A methionine sits in a loop between a glycine and a proline, with charged helices nearby. This is the site our antibody Fv addresses on a DUF7344 domain-containing protein from Natronoarchaeum, of which the sequence below may be just one domain. Every structure and binding outcome here comes from computation, with nothing measured at the bench.

Target: MVGTTTDTAAIAPLAHERRRTVLRRLREYGMPMTLADLADEVVGSENDEPVPELSGEEVTRVAARLHHVDLPKLAEAGFLTYDLQTNVVRLSERGETFDYETIPMAMP

Starting Fv: VH: EVQLLESGGRLVQPGGSLTLSCAASGFDFDRNYMSWLRQAPGKGLEWVSGIFVYRGTTYYAASVKGRFTISRDNSKNTLYLQMNSLTADDTAVYYCAKGPSGTPSDPYHSYWGQGTLVTVSS VL: DIQMTQSPSTLSASVGDRVNITCRASQSIDNYLAWYQQKPGKAPKFLMYKIGKSATGVPSRFSGSGSGTEFTLTISSLQPDDFATYYCQHYYSGAWTFGQGTKVEIK

Computed backbone of the complex, before any changes:
Amino acid sequence: MVGTTTDTAAIAPLAHERRRTVLRRLREYGMPMTLADLADEVVGSENDEPVPELSGEEVTRVAARLHHVDLPKLAEAGFLTYDLQTNVVRLSERGETFDYETIPMAMP
Amino acid sequence: EVQLLESGGRLVQPGGSLTLSCAASGFDFDRNYMSWLRQAPGKGLEWVSGIFVYRGTTYYAASVKGRFTISRDNSKNTLYLQMNSLTADDTAVYYCAKGPSGTPSDPYHSYWGQGTLVTVSS
Amino acid sequence: DIQMTQSPSTLSASVGDRVNITCRASQSIDNYLAWYQQKPGKAPKFLMYKIGKSATGVPSRFSGSGSGTEFTLTISSLQPDDFATYYCQHYYSGAWTFGQGTKVEIK
């Protein structure tokens, strides 16, 4: 049987839905995103309904959480890189290819 | 299969306005970065405008900023380009393009339509 | 804006030749580099992405290399179907930029 230690270590950071949303959006767009653009995408996704105009306060709060918590954890686990000088986030090869179907994710 | 079909190109006078449309099918339209590009006769490819379709964040080339507006209707899987204050420099074939996608079935593939001709002439 | 500069502008070659086309970016674009092929009267054809990954149906004689700011498209043995204009493009940001093109002509 195939060893799953590497896959298991990757699963822990992905228990948080926001972090799965980050990876999904980066993968779906197929290009790097700035922290600001990514915060917009996350806020839009988390409100469950399309929200074409976002609260500046909510976006700022989410951006701070992404910057201090979620992006560092995803980078540490090898799913993405986060360039602090440019605020650009991009998937690593692992982030591009990881099979989310193996995570016991709740249905909505 | 992915299909992109541009329409709306025609002859217009300088200073005029025109709206282009791009009908999209065969992929999750609202999960993509979409662009308009153009090619003037005998010239190279020029990017015009792009949009993150889900949230509607937009980007414009300097040559069209303030004159052109990119938009979309996610319920119709349709991308639009509103072009105002047209000049002869805007004469080109206009292409609609899907940016790369990270889906398992079509990772990082870009698709282009066949183009629609806009001619700006007195 | 990230500028993309191609060289040469025109290249004359014979069937069977090895052809190299160079593309330089004004700043690092990491590996977010694509190549397109365009024949007269046709829409551009997507050729390569992520520097050296081939689009579906692209012959193996096409390869891409480079990193950061300097990239090369190589055709290992030029075929009659390969006489066309080639464009590089970055997609490191929402504001895409194309090189000015390299026309590959029969010698």

Numbering runs sequentially along each chain. Antibody residues are marked VH or VL, and unmarked residues belong to the target. Each mutant is built on the running best, initially the starting Fv, and compared with it.

## Mutant 1

What does VH Arg55→Ser/VH Tyr59→Asp/VL Tyr91→Lys do?

Result: Predicted affinity falls sharply, with no reliable pose. Beforehand, in CDR-H2, VH Arg55 packs against Glu41 and Val51, and VH Tyr59 hydrogen-bonds to Asp37. An aspartate facing Asp37 may be repelled, though three simultaneous substitutions leave the cause open.

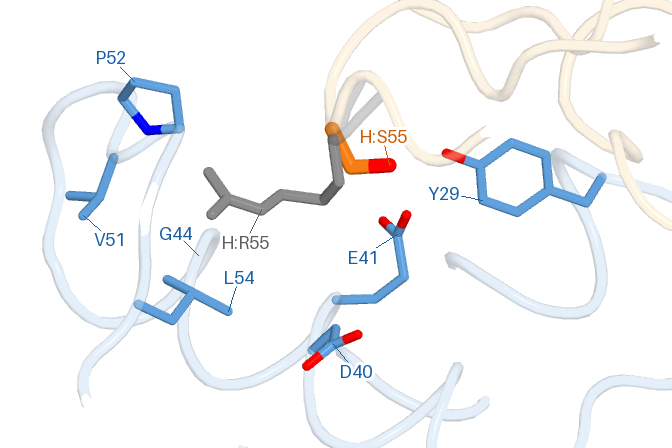
VH Arg55→Ser overlaid on the earlier pose near Glu41 and Val51, with the old side chain gray, the new one orange and target residues blue. These views use one predicted model apiece and draw its polar contacts as dashes; the discussion ignores those that don't recur across predictions.

## Mutant 2

How does VH Tyr33→His/VL Tyr32→Asp/VL Tyr91→Phe fare?

Result: It is predicted to be severely damaging, and the Fv cannot be placed with confidence. VH Tyr33 in CDR-H1 and VL Tyr32 in CDR-L1 both rest on Met31, the latter also on Pro32 and Arg90. Smaller, more polar replacements probably cover this hydrophobic loop poorly.

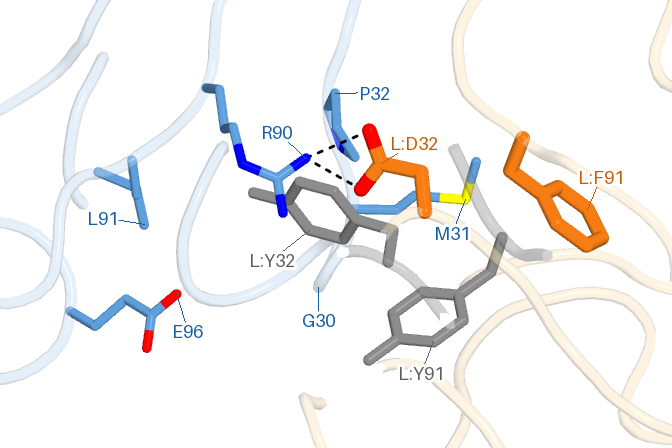
VL Tyr32→Asp/VL Tyr91→Phe beside Met31, Pro32 and Arg90.

## Mutant 3

What about larger rings and a lysine, VH Tyr33→Trp/VL Tyr32→Trp/VL Tyr91→Lys?

Result: Predicted binding is greatly reduced, and the pose is uncertain. Tryptophans may crowd Met31 where tyrosines fit. Alternatively, lysine may bring an unwelcome charge to CDR-L3, where VL Tyr91 skims the methionine loop.

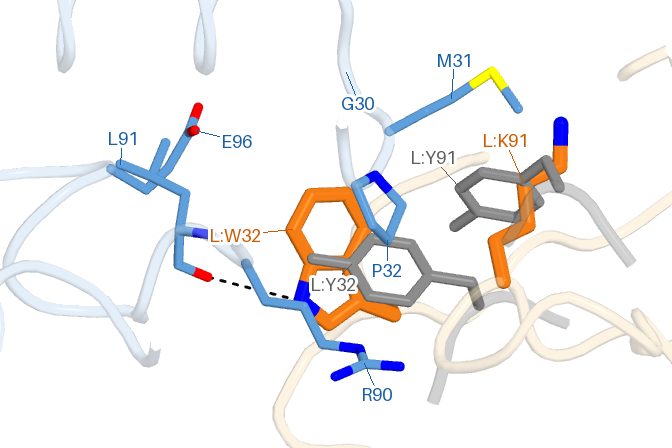
VL Tyr32→Trp/VL Tyr91→Lys with Gly30, Met31 and Pro32.

## Mutant 4

What follows from VH Ser101→Gly/VL Tyr32→Lys/VL Tyr92→Phe?

Result: Predicted affinity drops steeply, leaving no dependable pose. VH Ser101 only grazes Arg27 and Glu28, and phenylalanine keeps the ring that VL Tyr92 lays on Pro32. The likeliest suspect is VL Lys32, which trades a ring for a positive charge near Arg90.

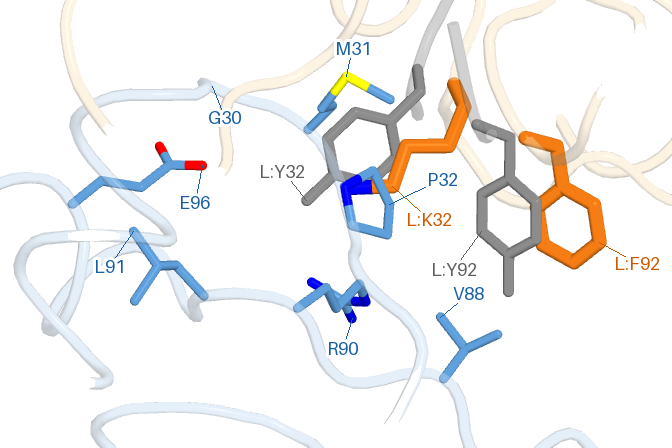
VL Tyr32→Lys/VL Tyr92→Phe overlaid on the earlier pose around Pro32 and Arg90.

## Mutant 5

Does VH Thr57→Pro/VH Tyr59→Phe/VL Tyr32→Ile change the picture?

Result: The trio is predicted to be highly damaging, and no clear pose emerges. VH Phe59 lacks the hydroxyl that bonds to Asp37, and VL Ile32 offers no flat face to Pro32. Proline might also distort CDR-H2.

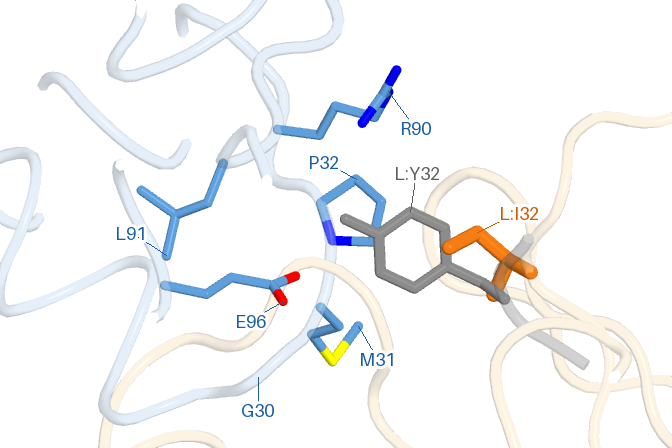
VL Tyr32→Ile overlaid on the earlier pose beside Met31, Pro32 and Arg90.

## Mutant 6

What happens with VH Phe52→His/VH Arg55→Pro/VL Tyr32→Met?

Result: Predicted binding is much reduced, without a trustworthy pose. VH Phe52 normally nestles against Tyr29, Met31 and Met33, a greasy patch that probably suits histidine less. The other substitutions remove side chains that touch Glu41 and Pro32.

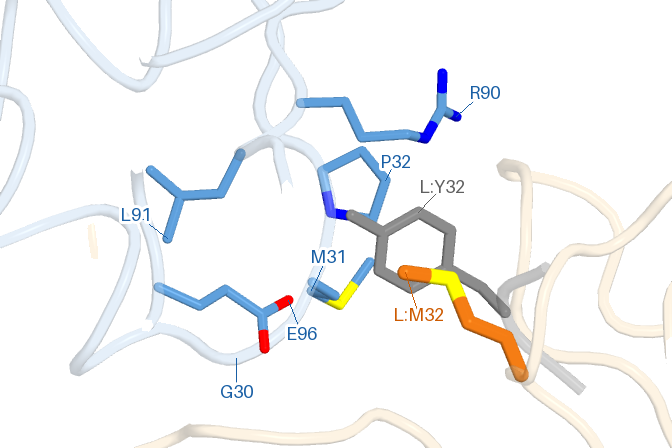
VL Tyr32→Met near Met31, Pro32 and Arg90.

## Mutant 7

How does the Fv respond to VH Tyr54→His/VH Tyr59→His/VL Tyr32→Asn?

Result: Predicted affinity falls, though less steeply than in earlier mutants, and the pose is unresolved. The original tyrosines contact Arg25, Asp37 and the methionine loop, respectively. Their shorter replacements may not reach as far.

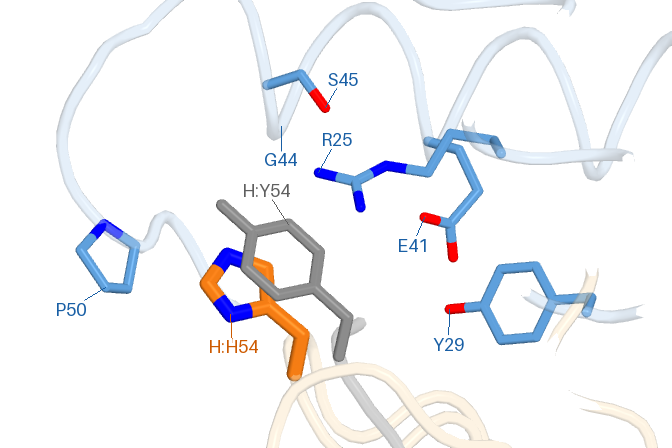
VH Tyr54→His overlaid on the earlier pose near Arg25, Tyr29 and Glu41.

## Mutant 8

What is the effect of VH Phe52→Lys/VH Gly102→Gln/VL Tyr32→Asp?

Result: The combination is predicted to be very damaging, with no credible pose. Charges replace two rings that pack on Met31. Glutamine may also disturb CDR-H3, where VH Gly102 makes a backbone-to-backbone hydrogen bond with Arg27.

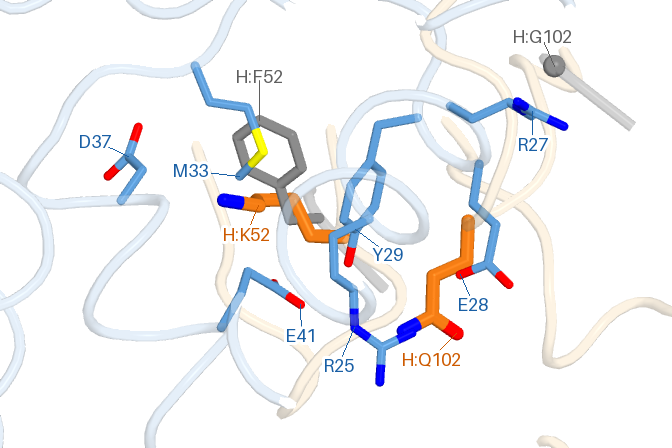
VH Phe52→Lys/VH Gly102→Gln overlaid on the earlier pose with Arg27, Tyr29 and Met33.

## Mutant 9

What comes of VH Tyr54→Arg/VL Ser93→Gly/VL Gly94→Tyr?

Result: Predicted affinity rises sharply, and this becomes the running best. Where VL Gly94 hardly reached Met31, tyrosine packs on Met31 and Asp37 and hydrogen-bonds to the latter. A ring with a polar tip suits this border between greasy and acidic surface, so it plausibly drives the gain, although it is not tested alone.

VL Gly93 stays peripheral, and VH Arg54 swaps packing on Arg25 for an awkward meeting of like charges. Elsewhere, salt bridges form from VH Arg55 to Glu41 and from VL Lys53 to Glu93.

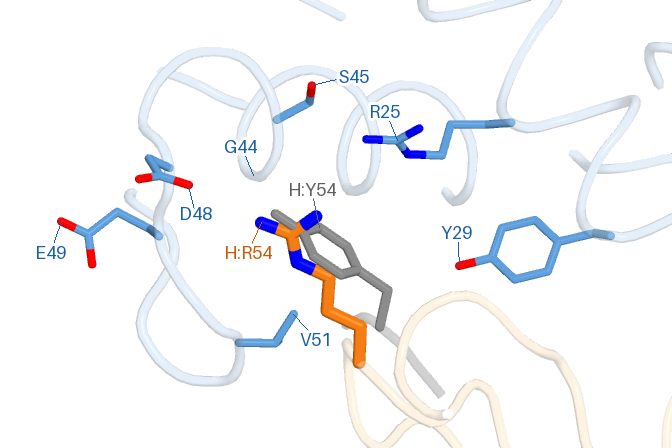
VH Tyr54→Arg with Arg25, Tyr29 and Ser45.

## Mutant 10

Where does VH Val53→Pro/VH Arg54→Tyr/VH Pro104→Glu lead?

Result: Predicted binding is sharply reduced. The pose shifts, with VH Tyr54 lying on Asp40, Glu41, Pro52 and Leu54 and VH Pro53 just brushing Tyr29. VH Glu104 sits near the like-charged Glu28, whereas proline packed on Arg27. Salt bridges from VH Arg31 to Glu28 and VH Arg55 to Asp37 disappear, perhaps outweighing the new contacts.

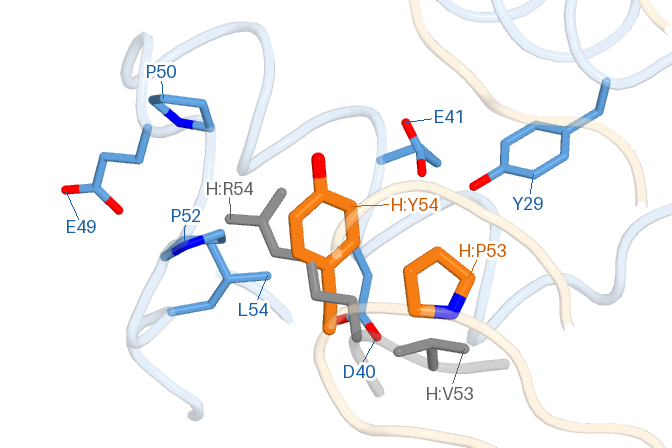
VH Val53→Pro/VH Arg54→Tyr near Tyr29, Asp40 and Glu41, with the earlier binder overlaid on the new pose.

## Mutant 11

What does removing one hydroxyl, VH Tyr108→Phe, do?

Result: It is predicted to be damaging. In the running best, this CDR-H3 tyrosine only grazes Gly30, and phenylalanine makes no lasting contact, so local contacts explain little. The effect may be indirect: VH Pro104 leaves Arg27 and VL Lys53 loses Glu93, although VH Arg54 gains a salt bridge with Glu41.

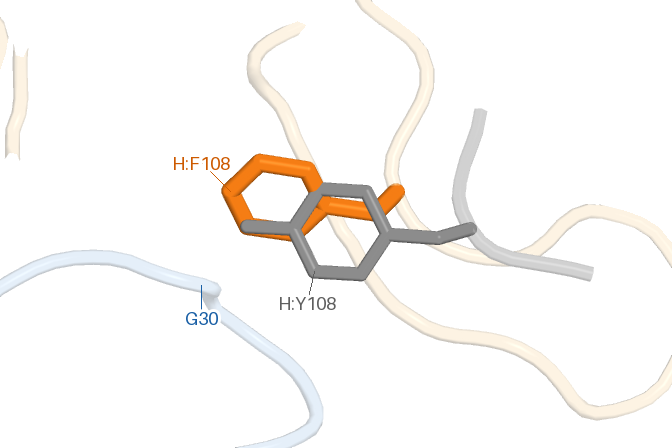
VH Tyr108→Phe beside Gly30.

## Mutant 12

How does VH Arg54→Tyr/VH Pro100→Ser/VL Tyr92→Val compare?

Result: Predicted affinity falls a long way, and the pose becomes unreliable. Valine removes a ring from Pro32. VH Pro100 scarcely meets Tyr29 and Gly30, but its rigidity may help shape CDR-H3.

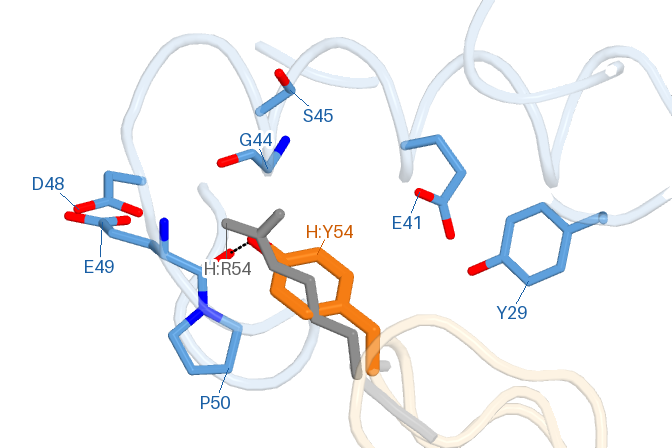
VH Arg54→Tyr near Tyr29, Glu41 and Ser45.

## Mutant 13

And VH Arg54→Tyr/VH Arg55→Ser/VH Pro104→Glu?

Result: Predicted binding is improved, making this the running best. The like-charge pairing with Arg25 goes, and VH Tyr54 packs on Gly44 and Ser45, hydrogen-bonding to the Gly44 backbone. VH Ser55 gives up arginine's salt bridges with Asp37 and Glu41, but packs on Asp40 and hydrogen-bonds to Glu41. VH Glu104 has no steady partner.

Mutant 10 shares two of these substitutions and mutant 1 the serine, so context matters. Perhaps a small neighbor lets the tyrosine settle against the helix.

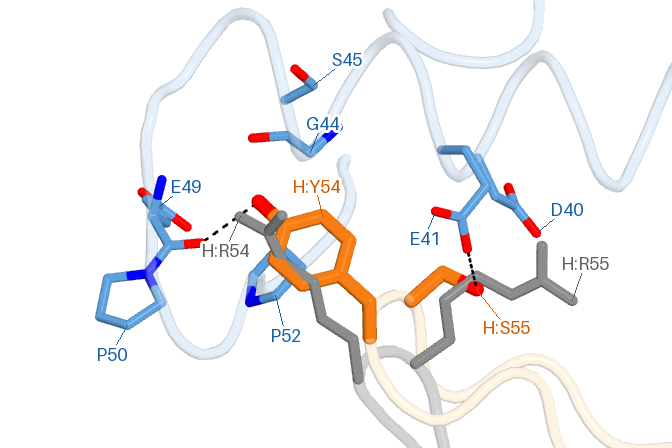
VH Arg54→Tyr/VH Arg55→Ser with Asp40, Glu41, Gly44 and Ser45.

## Mutant 14

What does VH Phe52→Asn/VL Asp30→Ser/VL Tyr32→Lys bring?

Result: It is predicted to be strongly damaging, and no convincing pose remains. Two rings around Met31 are gone, as is the acid that lets VL Asp30 form a salt bridge with Arg90. Any of these losses could contribute.

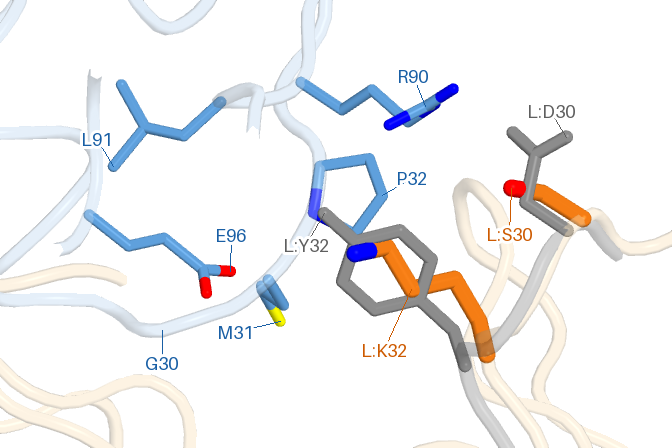
VL Asp30→Ser/VL Tyr32→Lys overlaid on the earlier pose near Met31, Pro32 and Arg90.

## Mutant 15

What about VL Tyr91→Phe on its own?

Result: It is predicted to be tolerated, with essentially no change, and is not carried forward. Either ring touches Met31 and Pro32 only lightly, so the hydroxyl seems dispensable. This suggests that the other substitutions account for mutant 2.

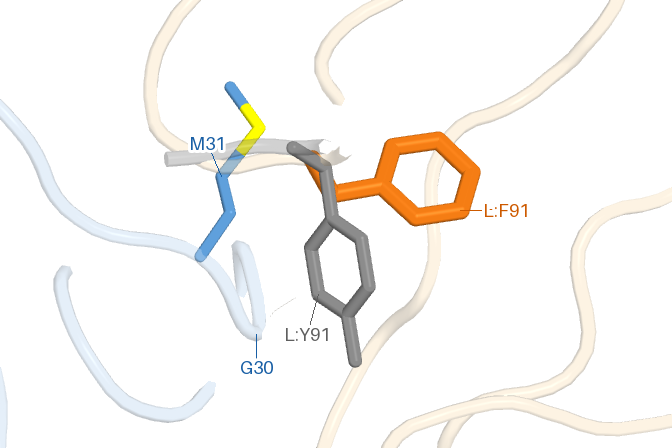
VL Tyr91→Phe beside Gly30 and Met31.

## Mutant 16

How does VH Val53→Pro behave alone?

Result: Predicted affinity rises, giving a new running best. Valine had no steady contact, whereas proline packs on Tyr29, as prolines often do on aromatic rings. VL Tyr94 also gains packing on Met31 and Met33 and a hydrogen bond to the Thr34 backbone, while CDR-H3 loses contacts with Arg27. Proline may steady CDR-H2, though mutant 10 suggests that any benefit depends on its neighbors.

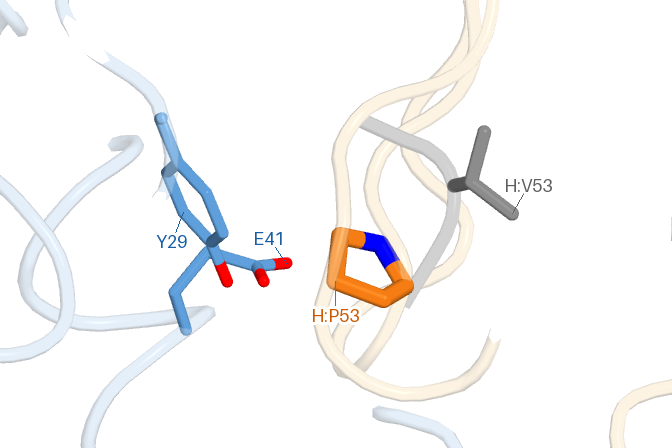
VH Val53→Pro with Tyr29 and Glu41.

## Mutant 17

What happens with VH Arg31→Gln/VH Thr57→Phe/VL Tyr91→Leu?

Result: Predicted binding is greatly reduced. Neutral VH Gln31 cannot keep arginine's salt bridge with Glu28, and VL Leu91 loses tyrosine's packing on Gly30. VH Phe57 does pack on Asp40, but a nonpolar ring is probably a poor partner for an acid.

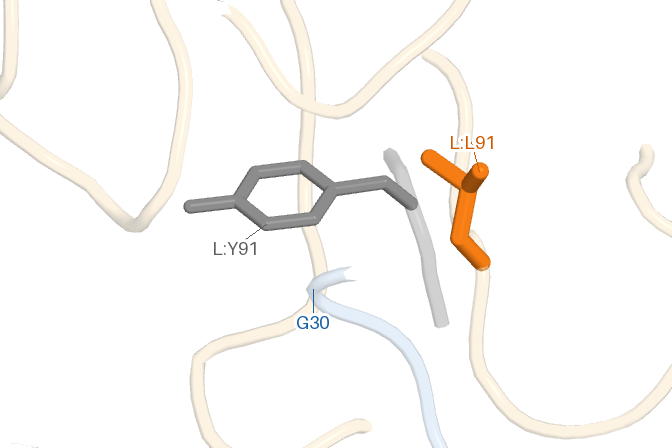
VL Tyr91→Leu beside Gly30.

## What this target wants

The overall best is mutant 16, which carries VH Val53→Pro/VH Arg55→Ser/VH Pro104→Glu/VL Ser93→Gly/VL Gly94→Tyr. Its interface is confidently modelled, and its predicted binding is far better than the starting Fv's.

Final Fv: VH: EVQLLESGGRLVQPGGSLTLSCAASGFDFDRNYMSWLRQAPGKGLEWVSGIFPYSGTTYYAASVKGRFTISRDNSKNTLYLQMNSLTADDTAVYYCAKGPSGTESDPYHSYWGQGTLVTVSS VL: DIQMTQSPSTLSASVGDRVNITCRASQSIDNYLAWYQQKPGKAPKFLMYKIGKSATGVPSRFSGSGSGTEFTLTISSLQPDDFATYYCQHYYGYAWTFGQGTKVEIK

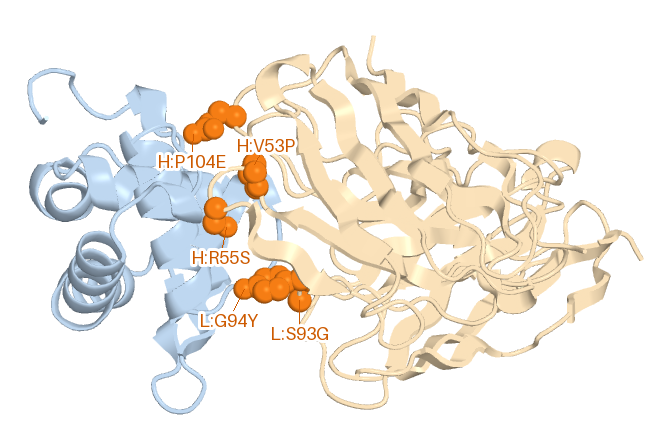
The final complex, with the target pale blue, the binder pale orange and side chains that differ from the start as orange spheres.

Above all, the predictions favor aromatic rings around the methionine loop: VH Tyr33, VH Phe52, VL Tyr32, VL Tyr92 and VL Tyr94, with tyrosine or phenylalanine at VL 91. Along the acidic helix they favor hydrogen-bond donors, with VH Tyr59 and VL Tyr94 at Asp37 and a small VH Ser55 at Glu41. Beside that serine, VH Tyr54 lies on the helix and VH Pro53 meets Tyr29.

At the rim, the final model pairs opposite charges: VH Arg31 with Glu28, VH Glu104 with Arg27, VL Asp30 with Arg90 and VL Lys50 with Glu96.

The predictions argue against removing the VH Tyr108 hydroxyl and against replacing the central rings, especially VL Tyr32. Those rings are only ever changed alongside other residues, so the case is firmer for the group than for any one member.